Student: The target is a glyoxalase/fosfomycin resistance/dioxygenase domain-containing protein from a Kiritimatiellaceae bacterium.

Target sequence: MKTMKKLSPMIPSTNMGMTKDFLVQSLGFSVVMDTPDYIITTIEGNDLHVVPSLSESPNEVSIYLEVYDVEEAWALYQRSHQKSDKVKPPFLQPYGMREFHVIIPYTNCLIFVGQKK

Starting nanobody, numbered sequentially: QVQLQESGGGLVQPGGSLRLSCAASGLRFWVYAFGWFRQAPGKEREFVAMISNIGGLTDYADSVKGRFTISRDNGKNTVYLQMDSLKPEDTAVYYCAADFPGGYGRYKPEDYDSWGQGTQVTVSS

In silico complex, binder last:
């Protein structure tokens, strides 16, 4: 008997539209729902929800996005027009993942984009 | 953009201890990895210790393993270097450095984006 259907992170944003644009253009997400109060994005069945922040200082959160090919994800980011702060190329971590780290604009979310090696 | 200021240096006898602090100001302290480097007169800046942003993963130069401990307090936006069993060869200016967005395995000065002004540590009898 299954009791769980889906787990979807919700991140607060101080600029919902710009956060959505970054997720779509720079990380390859698609929009499922886009309203002033709630945005749902998805990438290959993995949802990320964006909600309005009630604070100028949103809570810190980290999300790990495990990808099949981190070099392809990096290439998409590099050719995108929507950039975050300084983003360094993928690097091998001691826990066996090759990954890069990106702050999602207008949020306090550090997303790890990584591939098991 | 983070601004770094070291403190806690001074004169200490061999075998003594010091605790260096690196106060960071700016946005999003929690996303930075930090390193400590040191530079003796006439020598290049050398790696001492690093601490990652997530998980607090640490690494140390072989010359200081077991004697030095790097730590961070995200609530106080401060990085520490506890230096125990100090030796004359530890005499140097110690620099705090920040890597954005941080990661593990950043051992070279070129890997770090921001630097403090340094604090002098002198180990002498």
């Amino acid at each position: 008997m299954k009791t769980m259907k889906k787990l979807s992170p919700m991140i607060p944003s101080t600029n919902m539209g710009m956060t959505k644009d970054f997720l779509v253009q720079s990380l390859g997400f698609s929009v499922v729902m886009d309203t002033p109060d709630y945005i749902i994005t998805t990438i290959e069945g993995n949802d990320l929800h964006v909600v309005p922040s009630l604070s100028e200082s949103p809570n810190e959160v980290s999300i790990y996005l495990e990808v099949y090919d981190v070099e392809e994800a990096w290439a998409l980011y590099q050719r995108s027009h929507q950039k975050s702060d300084k983003v360094k190329p993928p690097f091998l971590q001691p826990y066996g993942m090759r990954e890069f780290h990106v702050i999602i604009p207008y949020t306090n979310c550090l997303i790890f984009v990584g591939q098991k090696k | 953009q983070v601004q770094l200021q070291e403190s806690g240096g001074g004169l200490v006898q061999p075998g003594g201890s010091l605790r260096l602090s690196c106060a960071a100001s700016g946005l999003r302290f929690w996303v930075y990895a930090f390193g400590w480097f040191r530079q003796a007169p006439g020598k290049e800046r050398e790696f001492v210790a690093m601490i990652s942003n997530i998980g607090g993963l640490t690494d140390y130069a072989d010359s200081v393993k077991g004697r030095f401990t790097i730590s961070r307090d995200n609530g106080k936006n401060t990085v520490y270097l506890q230096m125990d069993s100090l030796k004359p060869e530890d005499t140097a200016v110690y620099y705090c450095a920040a890597d954005f967005p941080g990661g593990y395995g950043r051992y070279k000065p070129e890997d770090y984006d921001s630097w403090g002004q340094g604090t002098q540590v002198t180990v002498s009898s």

Tutor: All structures and effects on binding here are computed from a model's assessment of the interface, not measured.

Student: The first step is W30H/G102T. In CDR1, W30 lies against target E60, N108 and L110; in CDR3, G102's backbone hydrogen-bonds to target H101.

Tutor: Predicted affinity is much lower, and the model cannot place the binder reliably. Histidine offers less nonpolar surface, and threonine may crowd glycine's spot.

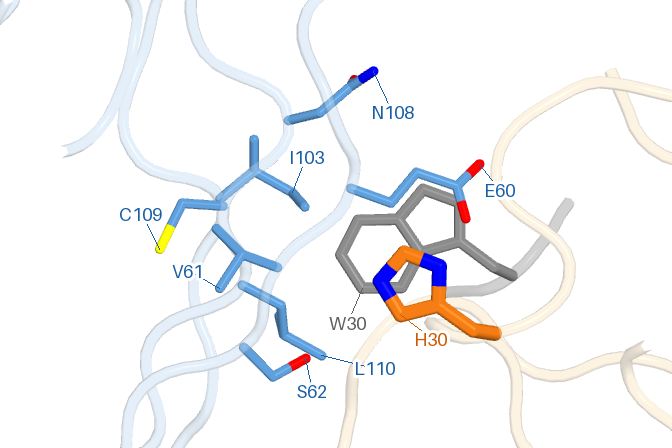
W30H near target E60, N108 and L110, with the old side chain gray, the new one orange and target residues blue. Throughout, dashed lines are the polar contacts of just the one model drawn; only those that persist from model to model count as bonds in the text.

Student: What about W30N/G102F, at those same contacts?

Tutor: This is predicted to diminish binding sharply, leaving the pose uncertain. Losing tryptophan's broad ring or adding bulk at 102 could each explain it.

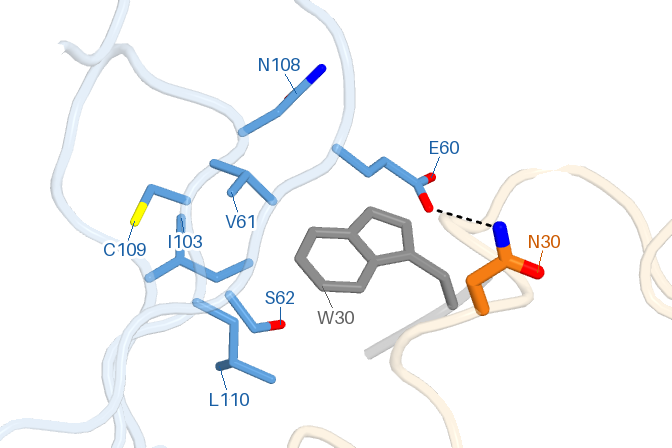
W30N near target E60, N108 and L110.

Student: Next is D99N/F100L in CDR3. D99 forms a salt bridge with target K88, and F100 rests on target D85 and K86.

Tutor: It is less likely to bind, by the model. No dependable pose emerges, but removing the charge opposite target K88 is a plausible cost.

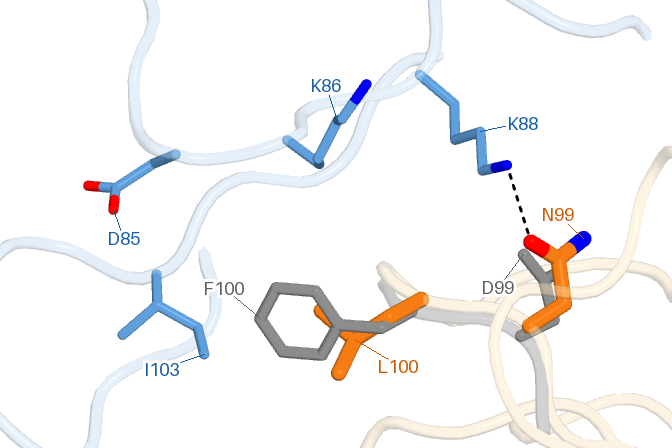
D99N/F100L near target D85, K86 and K88.

Student: And L57Y/G102L? L57, in CDR2, touches target Y95, while G102 has its backbone bond to target H101.

Tutor: Predicted affinity is far lower, with no settled placement. Replacing G102 is the common thread in the steepest drops, though it never changes alone.

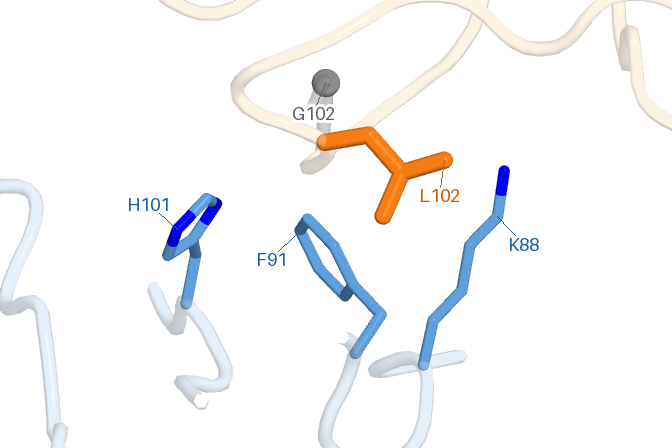
G102L near target K88, F91 and H101.

Student: G103L/Y104R changes CDR3. G103 grazes target Q93 and H101; Y104 contacts target P94 and bonds to target Q93 through its backbone.

Tutor: The pair is predicted to diminish binding. The pose is unclear, so I can only suggest that charged arginine suits the proline poorly, or that leucine fits badly.

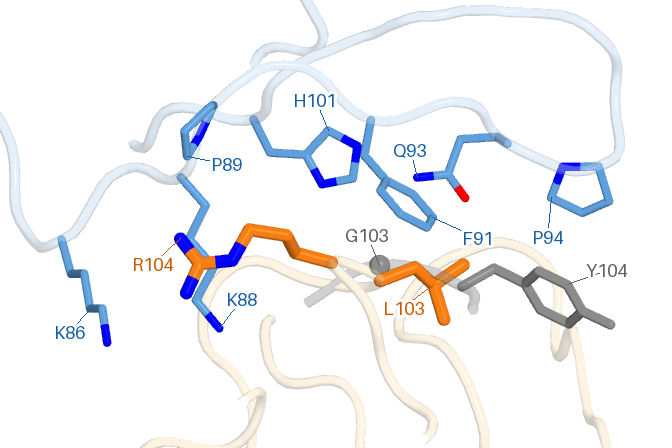
G103L/Y104R laid onto the earlier design's pose, near target Q93, P94 and H101.

Student: How about L57F/R106L? L57 meets target Y95, and R106, in CDR3, leans on target F91 near the like-charged target K88.

Tutor: By the model, it is much less likely to bind, and its position is unresolved. Any relief of repulsion seems outweighed, perhaps because position 57 dislikes rings or arginine supports the loop.

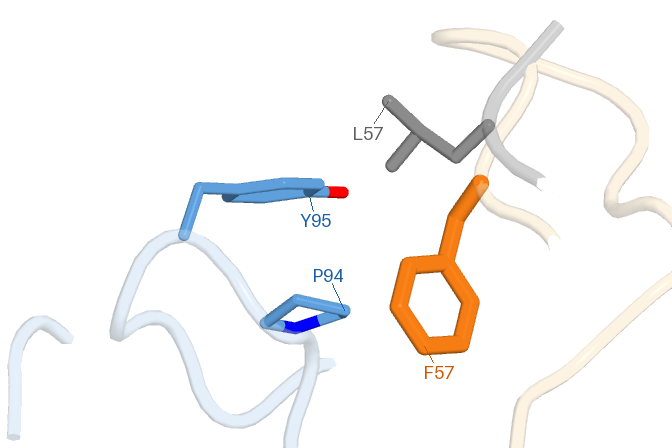
L57F near target P94 and Y95.

Student: G103Y/Y104M returns to the residues beside target Q93, H101 and P94.

Tutor: Predicted affinity is higher, making this the best design so far. Y103 lies against target Q93 and H101, and M104 preserves the old tyrosine's contacts. The new ring probably fills unused space, offsetting lost links to target D85, K86 and H101 elsewhere, though methionine may contribute.

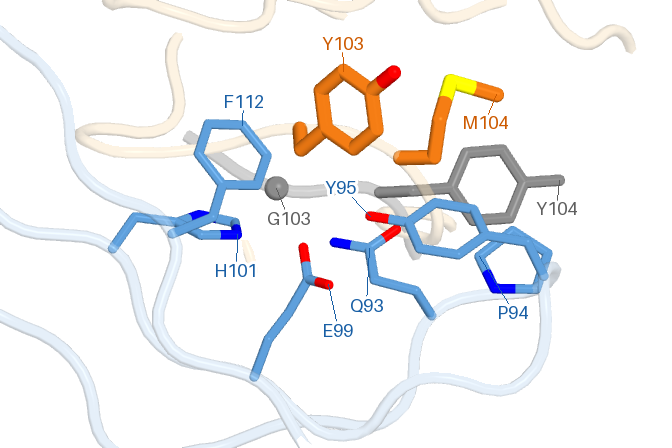
G103Y/Y104M near target Q93, P94 and H101.

Student: On that design comes R28K/P101L. R28, in CDR1, touches target I103 and hydrogen-bonds to target N108 and the T107 backbone. P101, in CDR3, contacts target H101, including through a backbone bond.

Tutor: These are predicted to boost binding, and both carry forward. K28 retains arginine's contacts, L101 additionally reaches target V102 and I103, and binder I54 gains target L110. Broader hydrophobic contact is the likely reason.

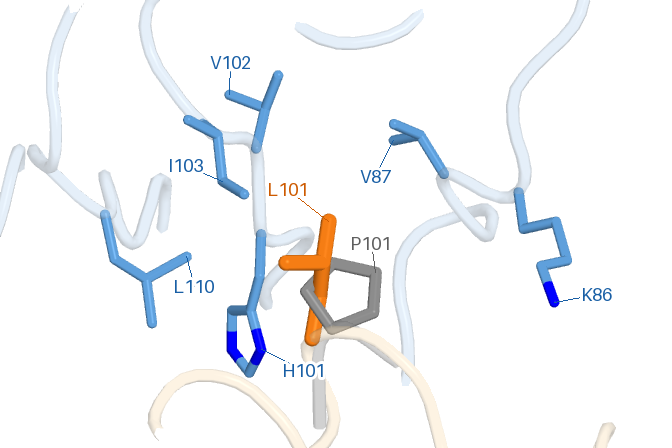
P101L near target H101, V102 and I103.

Student: Then I54L/G102N. I54, in CDR2, sits against target L110 and F112; G102 now only brushes target H101.

Tutor: Predicted affinity is much lower, without a trustworthy pose. With so little contact, glycine may matter for a backbone shape that other residues struggle to adopt, but I54L could also hurt.

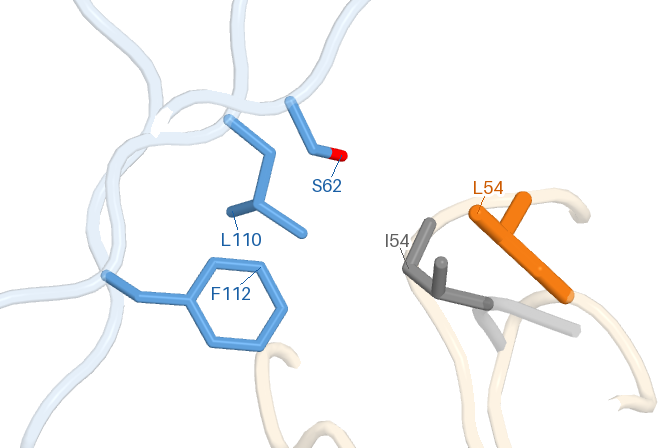
I54L near target L110 and F112.

Student: What of V31A/R106G? V31, in CDR1, contacts target I103, and R106 still lies on target F91 near K88.

Tutor: That is far less likely to bind, by the model. A31 hardly reaches target I103, G106 makes no lasting contact, and binder M104 loses target Q93 and P94. Despite some new contacts elsewhere, trimming these side chains probably loosens the fit.

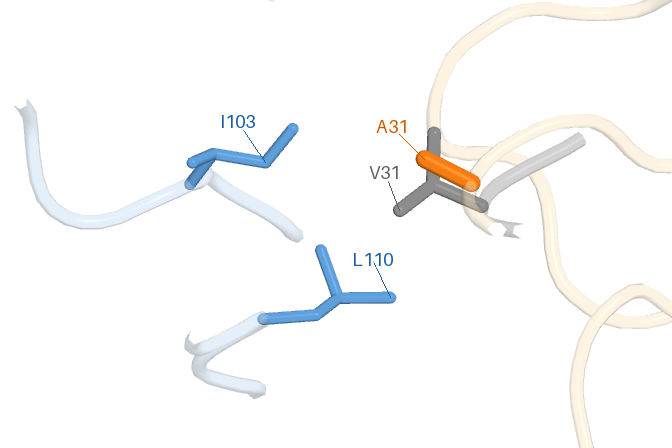
V31A near target I103 and L110.

Student: Next, K28H/G102V. K28 engages target I103, T107 and N108, while G102 skims target H101.

Tutor: Binding is predicted to diminish greatly, and the pose is indeterminate. Histidine may lack lysine's reach, and every G102 replacement so far accompanies a large drop.

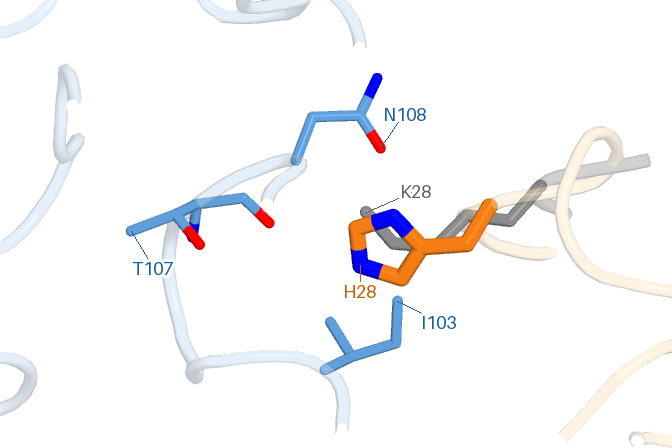
K28H near target I103, T107 and N108.

Student: And L101I/Y103F? L101 covers target H101, V102 and I103; Y103 currently meets target Q93, Y95, H101 and F112.

Tutor: Predicted affinity is about unchanged, so neither is kept. I101 trades target V102 for V87 and L110, while F103 holds its neighbors except target H101. Similar hydrophobic shapes seem interchangeable here.

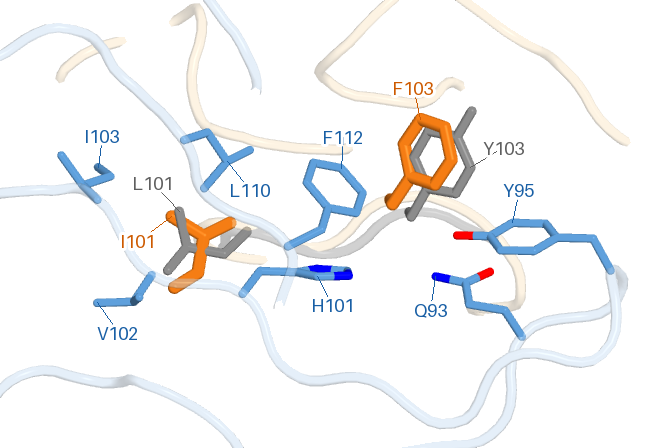
L101I/Y103F near target Q93, Y95, H101, I103 and F112.

Student: I54A/G55I alters CDR2. I54 touches target L110 and F112, and G55 has no consistent contact.

Tutor: It is more likely to bind, by the model, and becomes the best design so far. A54 keeps target F112, and I55 meets target Y95 and F112. Binder N53 gains a hydrogen bond to target H101 as binder L101 lets go of it. Moving the bulk along the loop may cover the aromatic patch better.

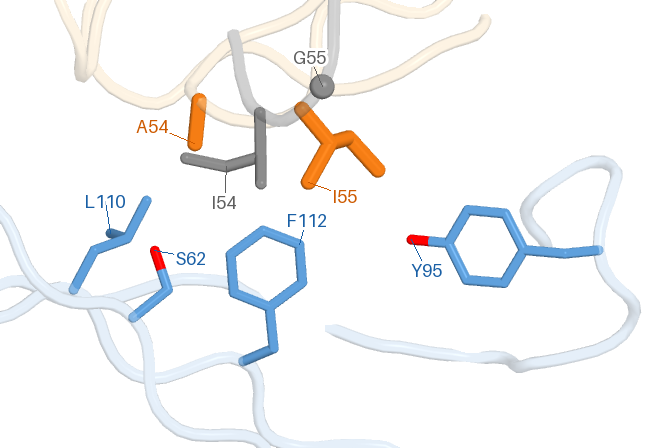
I54A/G55I near target Y95, L110 and F112.

Student: Now V31S/Y103R. V31 contacts target I103 and L110. Y103 here nestles among target K88, F91, Q93 and H101, hydrogen-bonding to the target P89 backbone.

Tutor: Predicted affinity is far lower. R103 keeps those contacts, but S31 only grazes its neighbors, and binder W30 loses target N108. Polar serine on a hydrophobic patch, or added positive charge beside target K88, may be responsible.

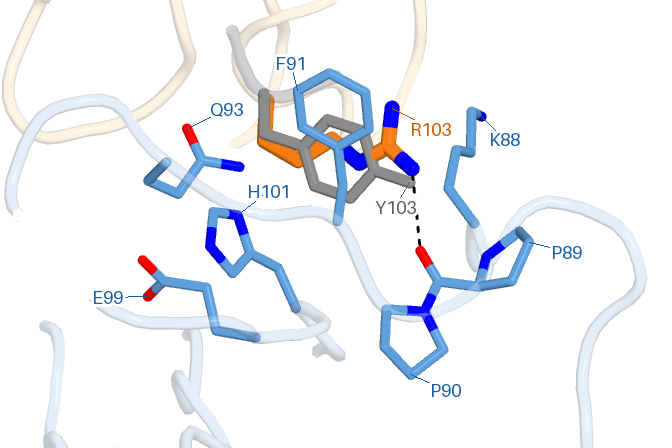
Y103R near target K88, P89, F91, Q93 and H101.

Student: What does K28V/G105F do? K28 bonds to target T107 and N108, and G105, in CDR3, lightly touches target F91.

Tutor: It is predicted to diminish binding severely, with no reliable pose. Valine's side chain cannot hydrogen-bond, and phenylalanine may crowd the loop.

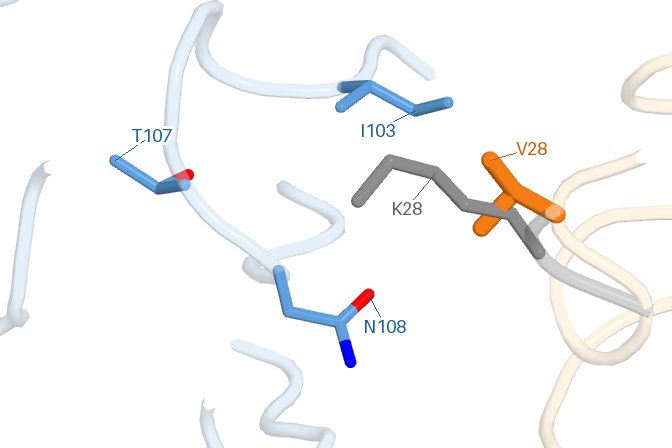
K28V near target I103, T107 and N108.

Student: Consider L101R/Y103L. L101 now rests on target V87 and I103, and Y103 sits by target K88, F91, Q93 and H101.

Tutor: The model finds it much less likely to bind and cannot settle its placement. Arginine would bring charge to a nonpolar patch, and leucine lacks the flat ring.

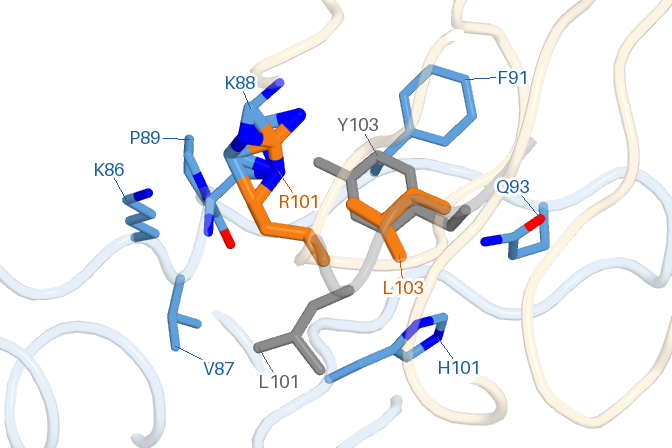
L101R/Y103L near target V87, K88, F91 and H101.

Student: And F100Y/M104Y? F100 touches target I103, with a backbone bond to target K88. M104 contacts target P94, with a backbone bond to target Q93.

Tutor: Predicted affinity stays roughly level, and the best design so far stands. Binder residues 100 and 101 lose target I103, while binder L57 gains target P94. Both backbone bonds survive, which may explain the tolerance.

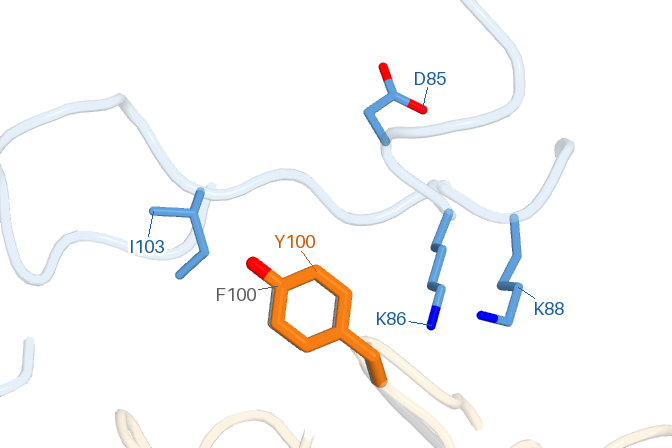
F100Y near target K86, K88 and I103.

Student: Then N53V/Y103W. N53, in CDR2, hydrogen-bonds to target H101, and Y103 holds its place by target K88, P89 and F91.

Tutor: The pair is predicted to diminish binding strongly. V53 loses that bond, and W103 shifts toward target Y95 and F112, while binder I55 loses target Y95. The larger ring may displace its neighbors, though the missing bond could matter as much.

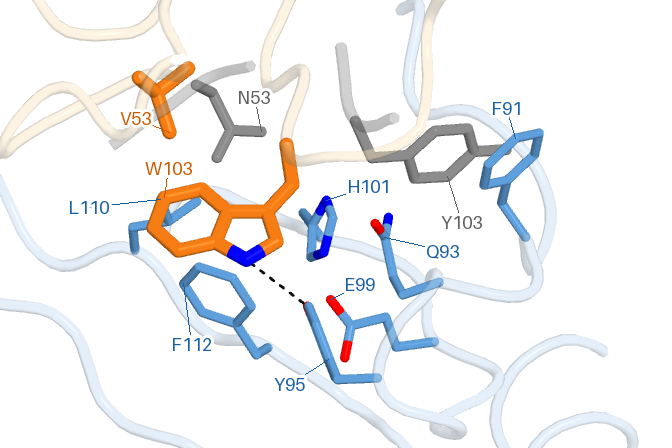
N53V/Y103W near target F91, Y95, H101 and F112.

Student: Which design is best overall, and what does this target want?

Tutor: The best carries R28K/I54A/G55I/P101L/G103Y/Y104M. Its predicted affinity is much higher than the starting nanobody's, and its interface is confidently modelled.

Final sequence: QVQLQESGGGLVQPGGSLRLSCAASGLKFWVYAFGWFRQAPGKEREFVAMISNAIGLTDYADSVKGRFTISRDNGKNTVYLQMDSLKPEDTAVYYCAADFLGYMGRYKPEDYDSWGQGTQVTVSS

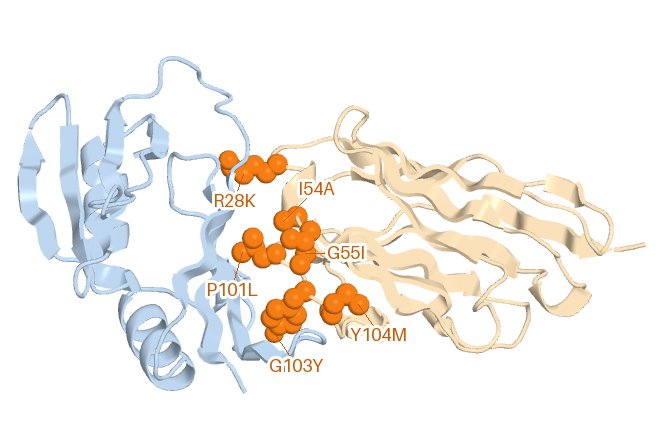
The final complex, with the target pale blue, the binder pale orange and side chains that differ from the start as orange spheres.

Tutor: Since mutations come in pairs, preferences at single positions are inferences. The predictions favor hydrophobic cover for target V87, I103 and L110, supplied by W30, V31, F100 and leucine or isoleucine at binder 101. They favor tyrosine or phenylalanine at binder 103 beside target Q93, and A54, I55 and L57 over target Y95 and F112. Methionine or tyrosine at binder 104 suits target P94.

The favored polar partners are lysine or arginine at binder 28 for target T107 and N108, N53 for target H101, and acidic D99 for target K88. Keeping G102, G105 and R106 also looks safest. The predictions argue against shrinking W30 or V31, rings at binder 57, arginine at binder 101, 103 or 104, and leucine or tryptophan at binder 103.